# Side-chain edits in a minibinder against a MIP18 family-like domain

The target is a eukaryotic MIP18 family-like domain-containing protein, and the sequence shown may be a single domain of it.

Target sequence: MTIPEQIRDIRDPEHPHSLEVLGVVRKELIEVDDEQSKVLVYFSPTITRCSLATLIGLSIKVKLLRSLPSRFKVRVEITPGTHETEEDINKQLADKERVAAAMENPNLAKMVNICLEGCF

Starting minibinder, 93 residues: PSARQIRRLRRIMRRNDRLDRRGSTSEQRRARYWREFNTPDGLEMAEALLAMMVEVFERLERRGRPSDRARMRRTLFRMFSVMDIIERLKALQ

The two are predicted to dock like this:
């Protein structure tokens, strides 16, 4: 499966729709450098002040880290200008210790896994 | 959380389930949670509520009864709403 196909069906936590249907992820905002083993995904939250944007970003990052060979460096960032606190969220998503700590939280990990399963 | 706090959280869960069944919106639900938890120890209480909701969701999921599907979906959306409140409280503190 391609990277767009891996993330398009992730479910939005606020809406009964996938990230692709809502326009949160688009294939033209996915940058893949297979030679250097780098992936960058931009996503655009549907509400500019929705504080669940971190959950969406975590879901994308976790999906790709589970699906891609371990040599890949995965960056997930908010599309510039689409969220009020995008710099803060991007710092959280880039911080390996914060991402690892987030997935050690069983409640947050459950919510991420629900988004990835798409079963609601 | 103390026994009194657990009773309070259960009352909040029952009230919000009743209101959600009557068609309250996600925005109205979050406003109710904000009023409830925008307090000095509100973050701790909201995190306890989320943990309780996750337990309810997991119990319903294990039982797998078709009659519980609507309750599971409502519980799930409430979990997301409470998480939104938790993140807002963290940003203030």
């Amino acid at each position: 499966m391609t990277i767009p196909e891996q993330i398009r069906d992730i479910r939005d936590p606020e809406h009964p729709h996938s990230l692709e249907v809502l326009g949160v992820v688009r294939k033209e905002l996915i940058e893949v450098d297979d030679e250097q083993s780098k992936v960058l995904v931009y996503f655009s939250p549907t509400i500019t002040r929705c504080s669940l944007a971190t959950l969406i970003g975590l879901s994308i990052k976790v999906k790709l880290l589970r699906s891609l060979p371990s040599r890949f460096k995965v960056r997930v960032e908010i599309t510039p200008g689409t969220h009020e606190t995008e710099e803060d969220i991007n710092k959280q998503l880039a911080d390996k210790e914060r991402v690892a700590a987030a997935m050690e939280n069983p409640n947050l990990a459950k919510m991420v896994n629900i988004c990835l399963e798409g079963c609601f | 959380p103390s026994a009194r706090q657990i009773r309070r959280l259960r009352r909040i869960m029952r009230r919000n389930d009743r209101l959600d069944r009557r068609g309250s919106t996600s925005e109205q639900r979050r406003a109710r949670y904000w009023r409830e938890f925008n307090t000095p120890d509100g973050l701790e209480m909201a995190e306890a509520l989320l943990a309780m909701m996750v337990e309810v969701f997991e119990r319903l999921e294990r039982r797998g009864r078709p009659s519980d599907r609507a309750r599971m979906r409502r519980t799930l959306f409430r979990m997301f709403s409470v998480m939104d409140i938790i993140e807002r409280l963290k940003a203030l503190q």

The site on the target combines helices and loops. The helices supply hydrophobic L52, L55, L108, M111, I114 and C115, along with polar S51, N107, K110 and E117. The loops add the stretch from D12 to P16, as well as R49, C119 and F120. The binder sets helix 3 along target N107, K110 and I114, lays helix 4 across the hydrophobic surface, and reaches target E14 from helix 2.

Every structure and binding outcome here is a computational prediction, and none comes from an experiment. Each step compares a variant with the template, meaning the best design so far.

## 1. A51M

The edit A51M ranks far lower than the template. Binder A51, on helix 3, only grazes target N107, and with methionine there the complex cannot be modelled with confidence. A long side chain may not fit where alanine sits, although there are no reliable new contacts to confirm this. The template keeps A51.

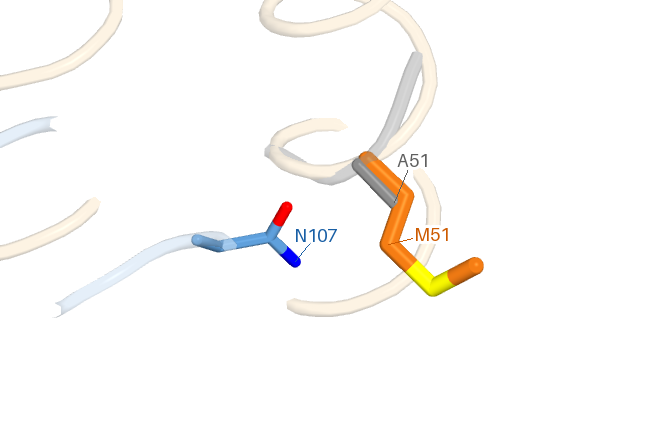
A51M laid onto the template's pose near target N107, with the old side chain in gray, the new one in orange and target residues in blue. Only one of the repeated predictions is pictured each time, with dashes for its possible hydrogen bonds; the description keeps to bonds found in a majority of the models.

## 2. E61D

With E61D, the binder is predicted to bind far more weakly. Binder E61, on helix 3, forms a salt bridge with target K110 while lying near the like charge of target E117. The variant has no dependable placement on the target. Aspartate keeps the charge but is one methylene shorter, so reach may be what matters. E61 stays.

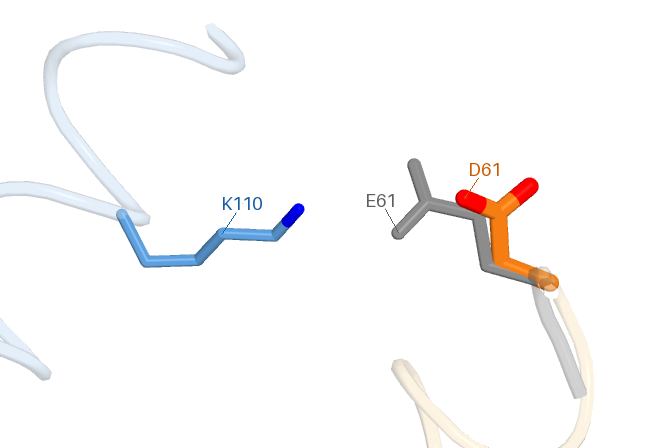
E61D overlaid on the template's pose, with target K110.

## 3. F77V

F77V leaves the ranking about where it was. In this template, binder F77 on helix 4 just brushes target P13, and valine makes no lasting contact. Elsewhere, binder S26 loses its hydrogen bond to target E14, and binder M83 loses touch with target L55. The ring appears to contribute little in this pose, but the edit brings no gain and is not kept.

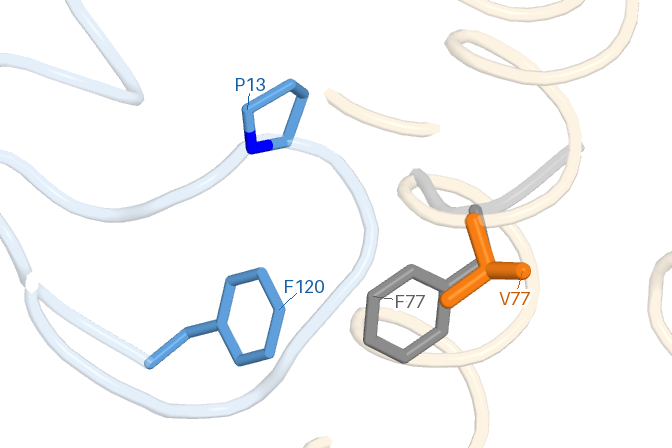
F77V beside target P13 and F120.

## 4. M79Y

The M79Y variant ranks lower. Binder M79, on helix 4, rests against target M111, whereas the tyrosine variant yields no trustworthy complex. Methionine can bend to follow a hydrophobic surface, and a rigid ring with a polar tip plausibly fits this spot less well. The template is unchanged.

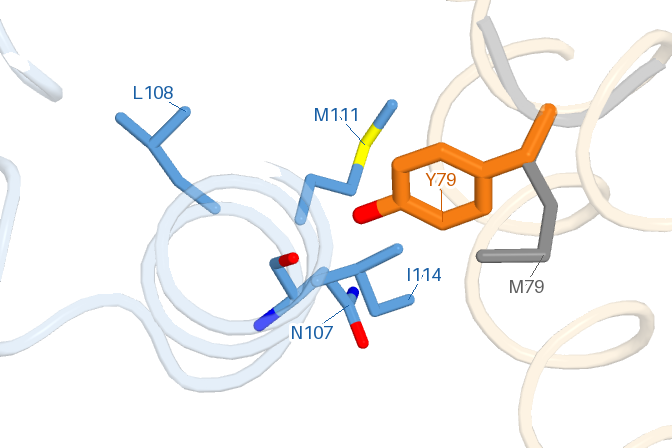
M79Y superimposed on the template's pose, with target N107, L108, M111 and I114.

## 5. M83Y

M83Y is predicted to bind far more tightly. Binder M83, on helix 4, lies among target L52, L55, L108 and M111. Tyrosine keeps the contacts with L108 and M111 and exchanges the others for target S51. Binder R88 also comes near the like charge of target R49.

A likely reading is that tyrosine suits the boundary between hydrophobic and polar surface, offering a broad ring and a hydroxyl that tolerates exposure. The same substitution ranks lower one turn away, at binder position 79, so its value depends on the surroundings. This variant becomes the template.

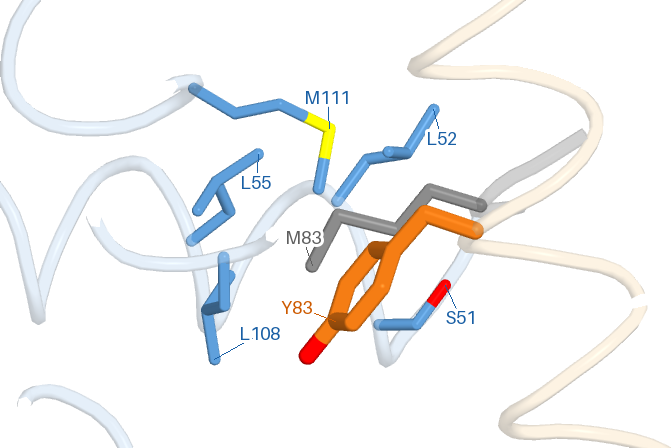
M83Y among target S51, L52, L55, L108 and M111.

## 6. F57Y

Predicted binding is essentially unchanged by F57Y. Binder F57, on helix 3, lies against target K110, I114 and F120, and tyrosine retains K110 and I114. Helix 4 shows both gains and losses: binder F80 and Y83 pick up target L52, for example, while Y83 gives up target S51. The added hydroxyl seems tolerated without being useful, and F57 remains.

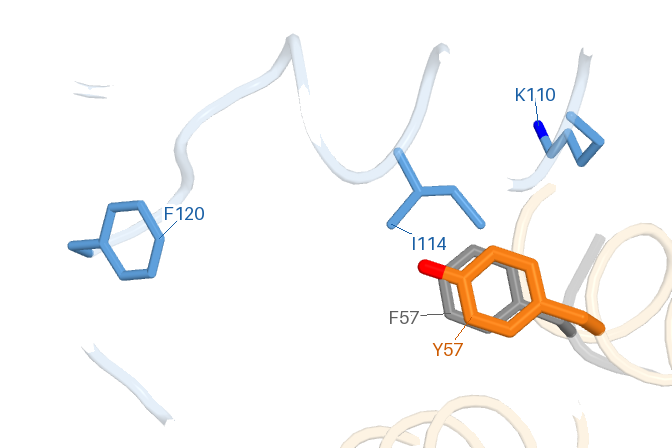
F57Y with target K110, I114 and F120.

## 7. A51T

A51T ranks about level with the template. Threonine turns alanine's glancing contact with target N107 into a hydrogen bond, while binder D84 loses its packing against target R49. A hydrogen bond at an interface often gains little, because both partners give up bonds to water to make it. The edit is not carried forward from this step.

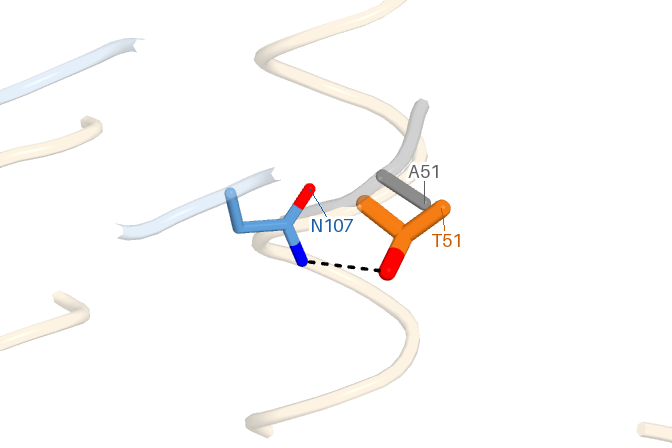
A51T next to target N107.

## 8. R73W

The edit R73W lowers the ranking. Binder R73, on helix 4, makes only light contact with target F120, whereas tryptophan lies against both P16 and F120 of the target. The added contact does not explain the drop. Arginine's charge or flexibility may suit this position better than a bulky ring does. R73 is retained.

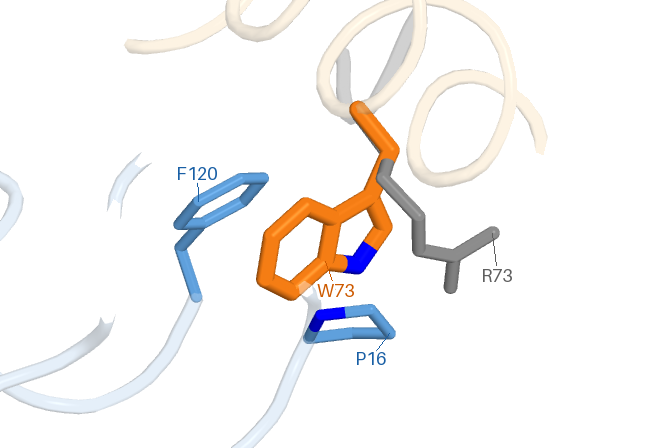
R73W near target P16 and F120.

## 9. A51S and D84E

Together, A51S and D84E are predicted to bind more weakly. The new binder serine hydrogen-bonds to target N107, which alanine only grazes. On helix 4, binder D84 has a salt bridge to target R49 and a hydrogen bond to target S51. Glutamate keeps that hydrogen bond, but loses R49 and approaches the negative charge of target E14.

The longer acid may carry its charge to a less favorable place. Neither edit is tested alone, however, and contacts at binder F77 and Y83 also shift, so the cause remains open. Both edits are dropped.

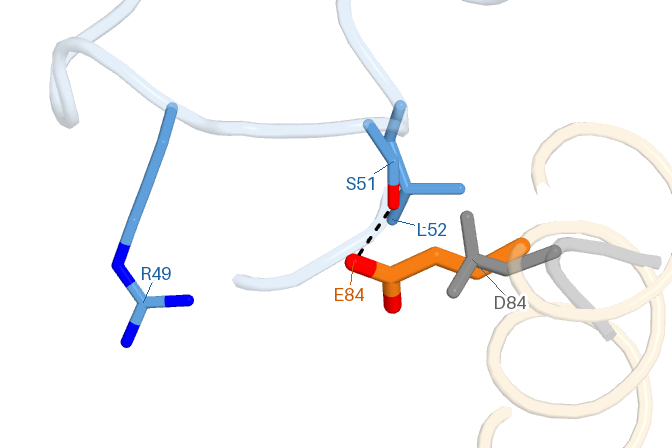
D84E with target R49, S51 and L52.

## 10. L76A

L76A ranks higher. Binder L76, on helix 4, presses against target I114, which alanine scarcely reaches. The gains appear at its neighbors: binder F77 now meets target P16 and F120, and binder F80 also meets F120. Removing bulk probably lets these rings settle against the target's loops, so a small side chain can help by making room. The template now carries A76 along with Y83.

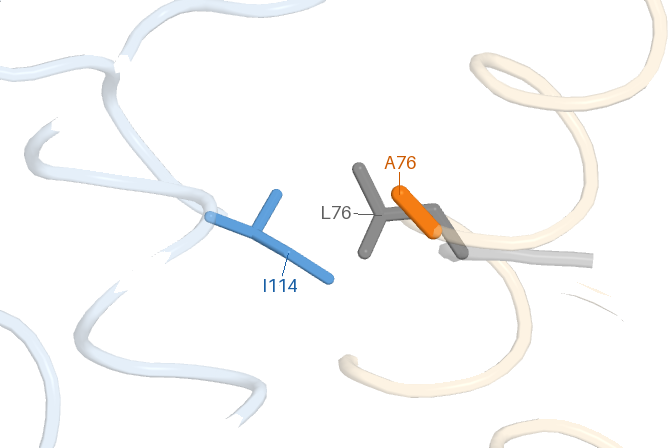
L76A beside target I114.

## 11. D84T

D84T makes no clear difference to the ranking. In the current template, binder D84 touches target C50 and L52 and hydrogen-bonds to both the backbone and side chain of target S51. Threonine preserves the packing without the hydrogen bonds. This suggests that a compact side chain can serve here even without a charge. D84 stays.

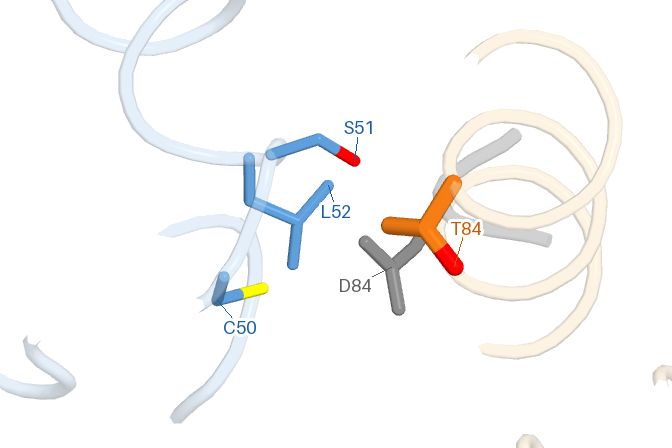
D84T with target C50, S51 and L52.

## 12. E58G and E87Q

The pair E58G and E87Q is predicted to bind about as tightly as the template. Binder E58, on helix 3, leans on target K110, and glycine gives up that contact. At binder position 87, on helix 4, glutamine touches target S51 just as glutamate does. Neither acid looks essential, although opposing effects could cancel. Neither edit is kept.

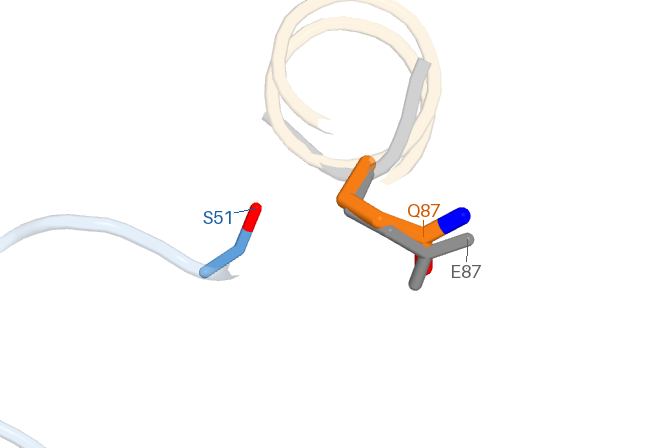
E87Q next to target S51.

## 13. F77E

With F77E, the design ranks lower. Binder F77 by now covers target P13, E14, H15, P16 and F120, while glutamate merely skims target R11. Binder F80 also loses target F120, and a new salt bridge from binder E27 to target R49 does not make up the difference.

An acid is probably a poor partner for prolines and an aromatic ring beside an acidic loop residue. The harmless valine of step 3 is nonpolar, and it replaces F77 in a template where that ring is much less engaged. F77 is retained.

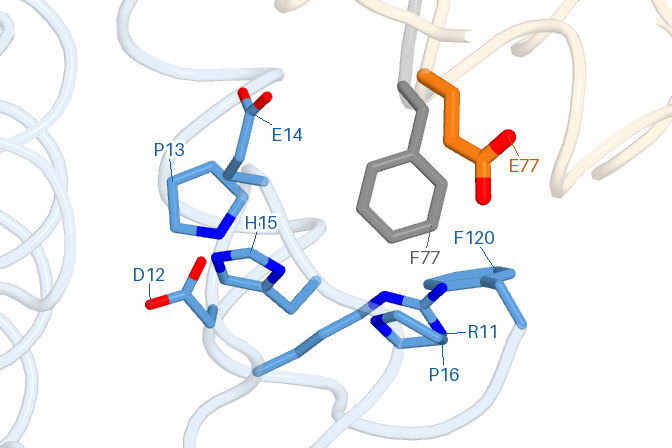
F77E with target R11, D12, P13, E14, H15, P16 and F120.

## 14. A51T and E58D

Combining A51T with E58D gives a design predicted to bind more tightly. Binder T51 gains a hydrogen bond to target N107, and binder D58 forms a salt bridge with target K110, where glutamate only rests against it. Helix 3 thus meets both polar side chains with complementary groups.

A51T alone is neutral in step 7, which hints at a role for D58 or for the combination. That step uses an earlier template, so the credit cannot be firmly assigned. Both edits enter the template.

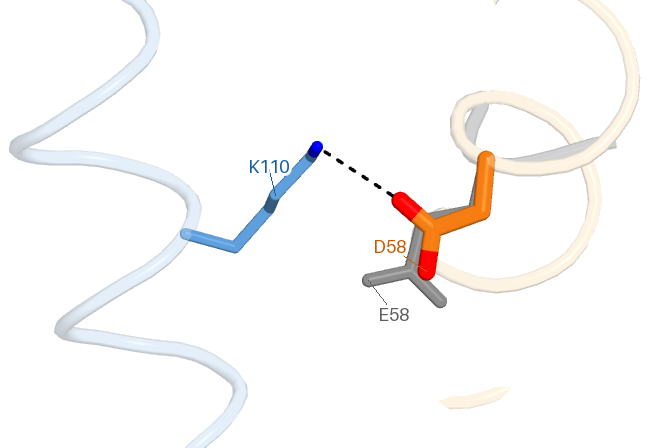
E58D beside target K110.

## 15. R73Y

R73Y ranks below the template. Binder R73 now lies against target F120. Tyrosine keeps that contact and adds target P16, but binder F77 loses F120. The new ring may compete with F77 for the same surface, though no such loss appears with tryptophan in step 8. The broader inference is that bulky aromatics suit this position poorly. R73 stays.

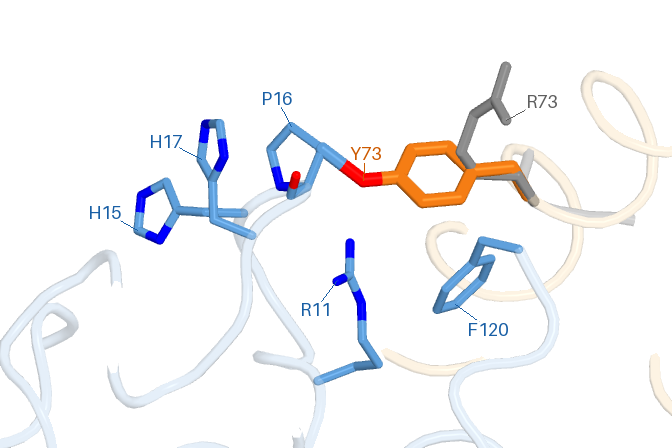
R73Y with target R11, H15, P16, H17 and F120.

## 16. D58N and R73K

The ranking holds about steady with D58N and R73K. Binder N58 replaces the salt bridge to target K110 with a hydrogen bond, and binder K73 contacts target F120 as arginine does. Both edits preserve much of the original chemistry, which suggests that a short polar side chain at 58 and a flexible cation at 73 may suffice. The template is unchanged.

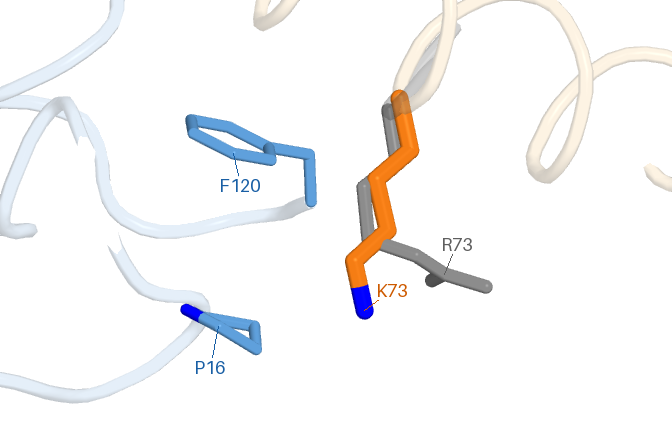
R73K near target P16 and F120.

## What the predictions favor

The best design is the template from step 14. It carries A51T, E58D, L76A and M83Y, ranks far higher than the start, and has a confidently predicted interface.

Final sequence: PSARQIRRLRRIMRRNDRLDRRGSTSEQRRARYWREFNTPDGLEMAEALLTMMVEVFDRLERRGRPSDRARMRRTAFRMFSVYDIIERLKALQ

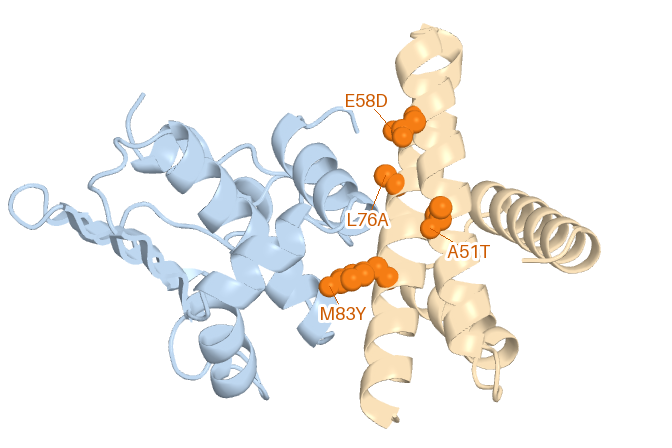
The whole final complex, with the target in pale blue, the binder in pale orange and the side chains that differ from the start as orange spheres.

The predictions favor a hydrophobic and aromatic face on binder helix 4. Tyrosine at 83, against target S51, L108 and M111, gives the largest single gain. Flexible binder M79 meets target M111 and I114, and binder F77 covers the target's P13 to P16 loop and F120, apparently helped by a small residue at binder position 76. Binder F80 sits centrally against target P13, L55, M111, C115 and F120, although no edit tests it. Near target S51, binder position 84 accepts a compact aspartate or threonine.

On binder helix 3, the favored arrangement is an aromatic ring at 57 against target I114, flanked by polar partners. Binder T51 faces target N107, while a short polar residue at 58 and a full-length glutamate at 61 face target K110.

The predictions disfavor, on the binder, methionine at 51, a shortened acid at 61, bulky aromatics at 73, an acid at 77, tyrosine at 79, and serine at 51 combined with glutamate at 84. Added contact alone is a poor guide for this target, where the favored side chains match the local space and polarity and leave their neighbors room to pack.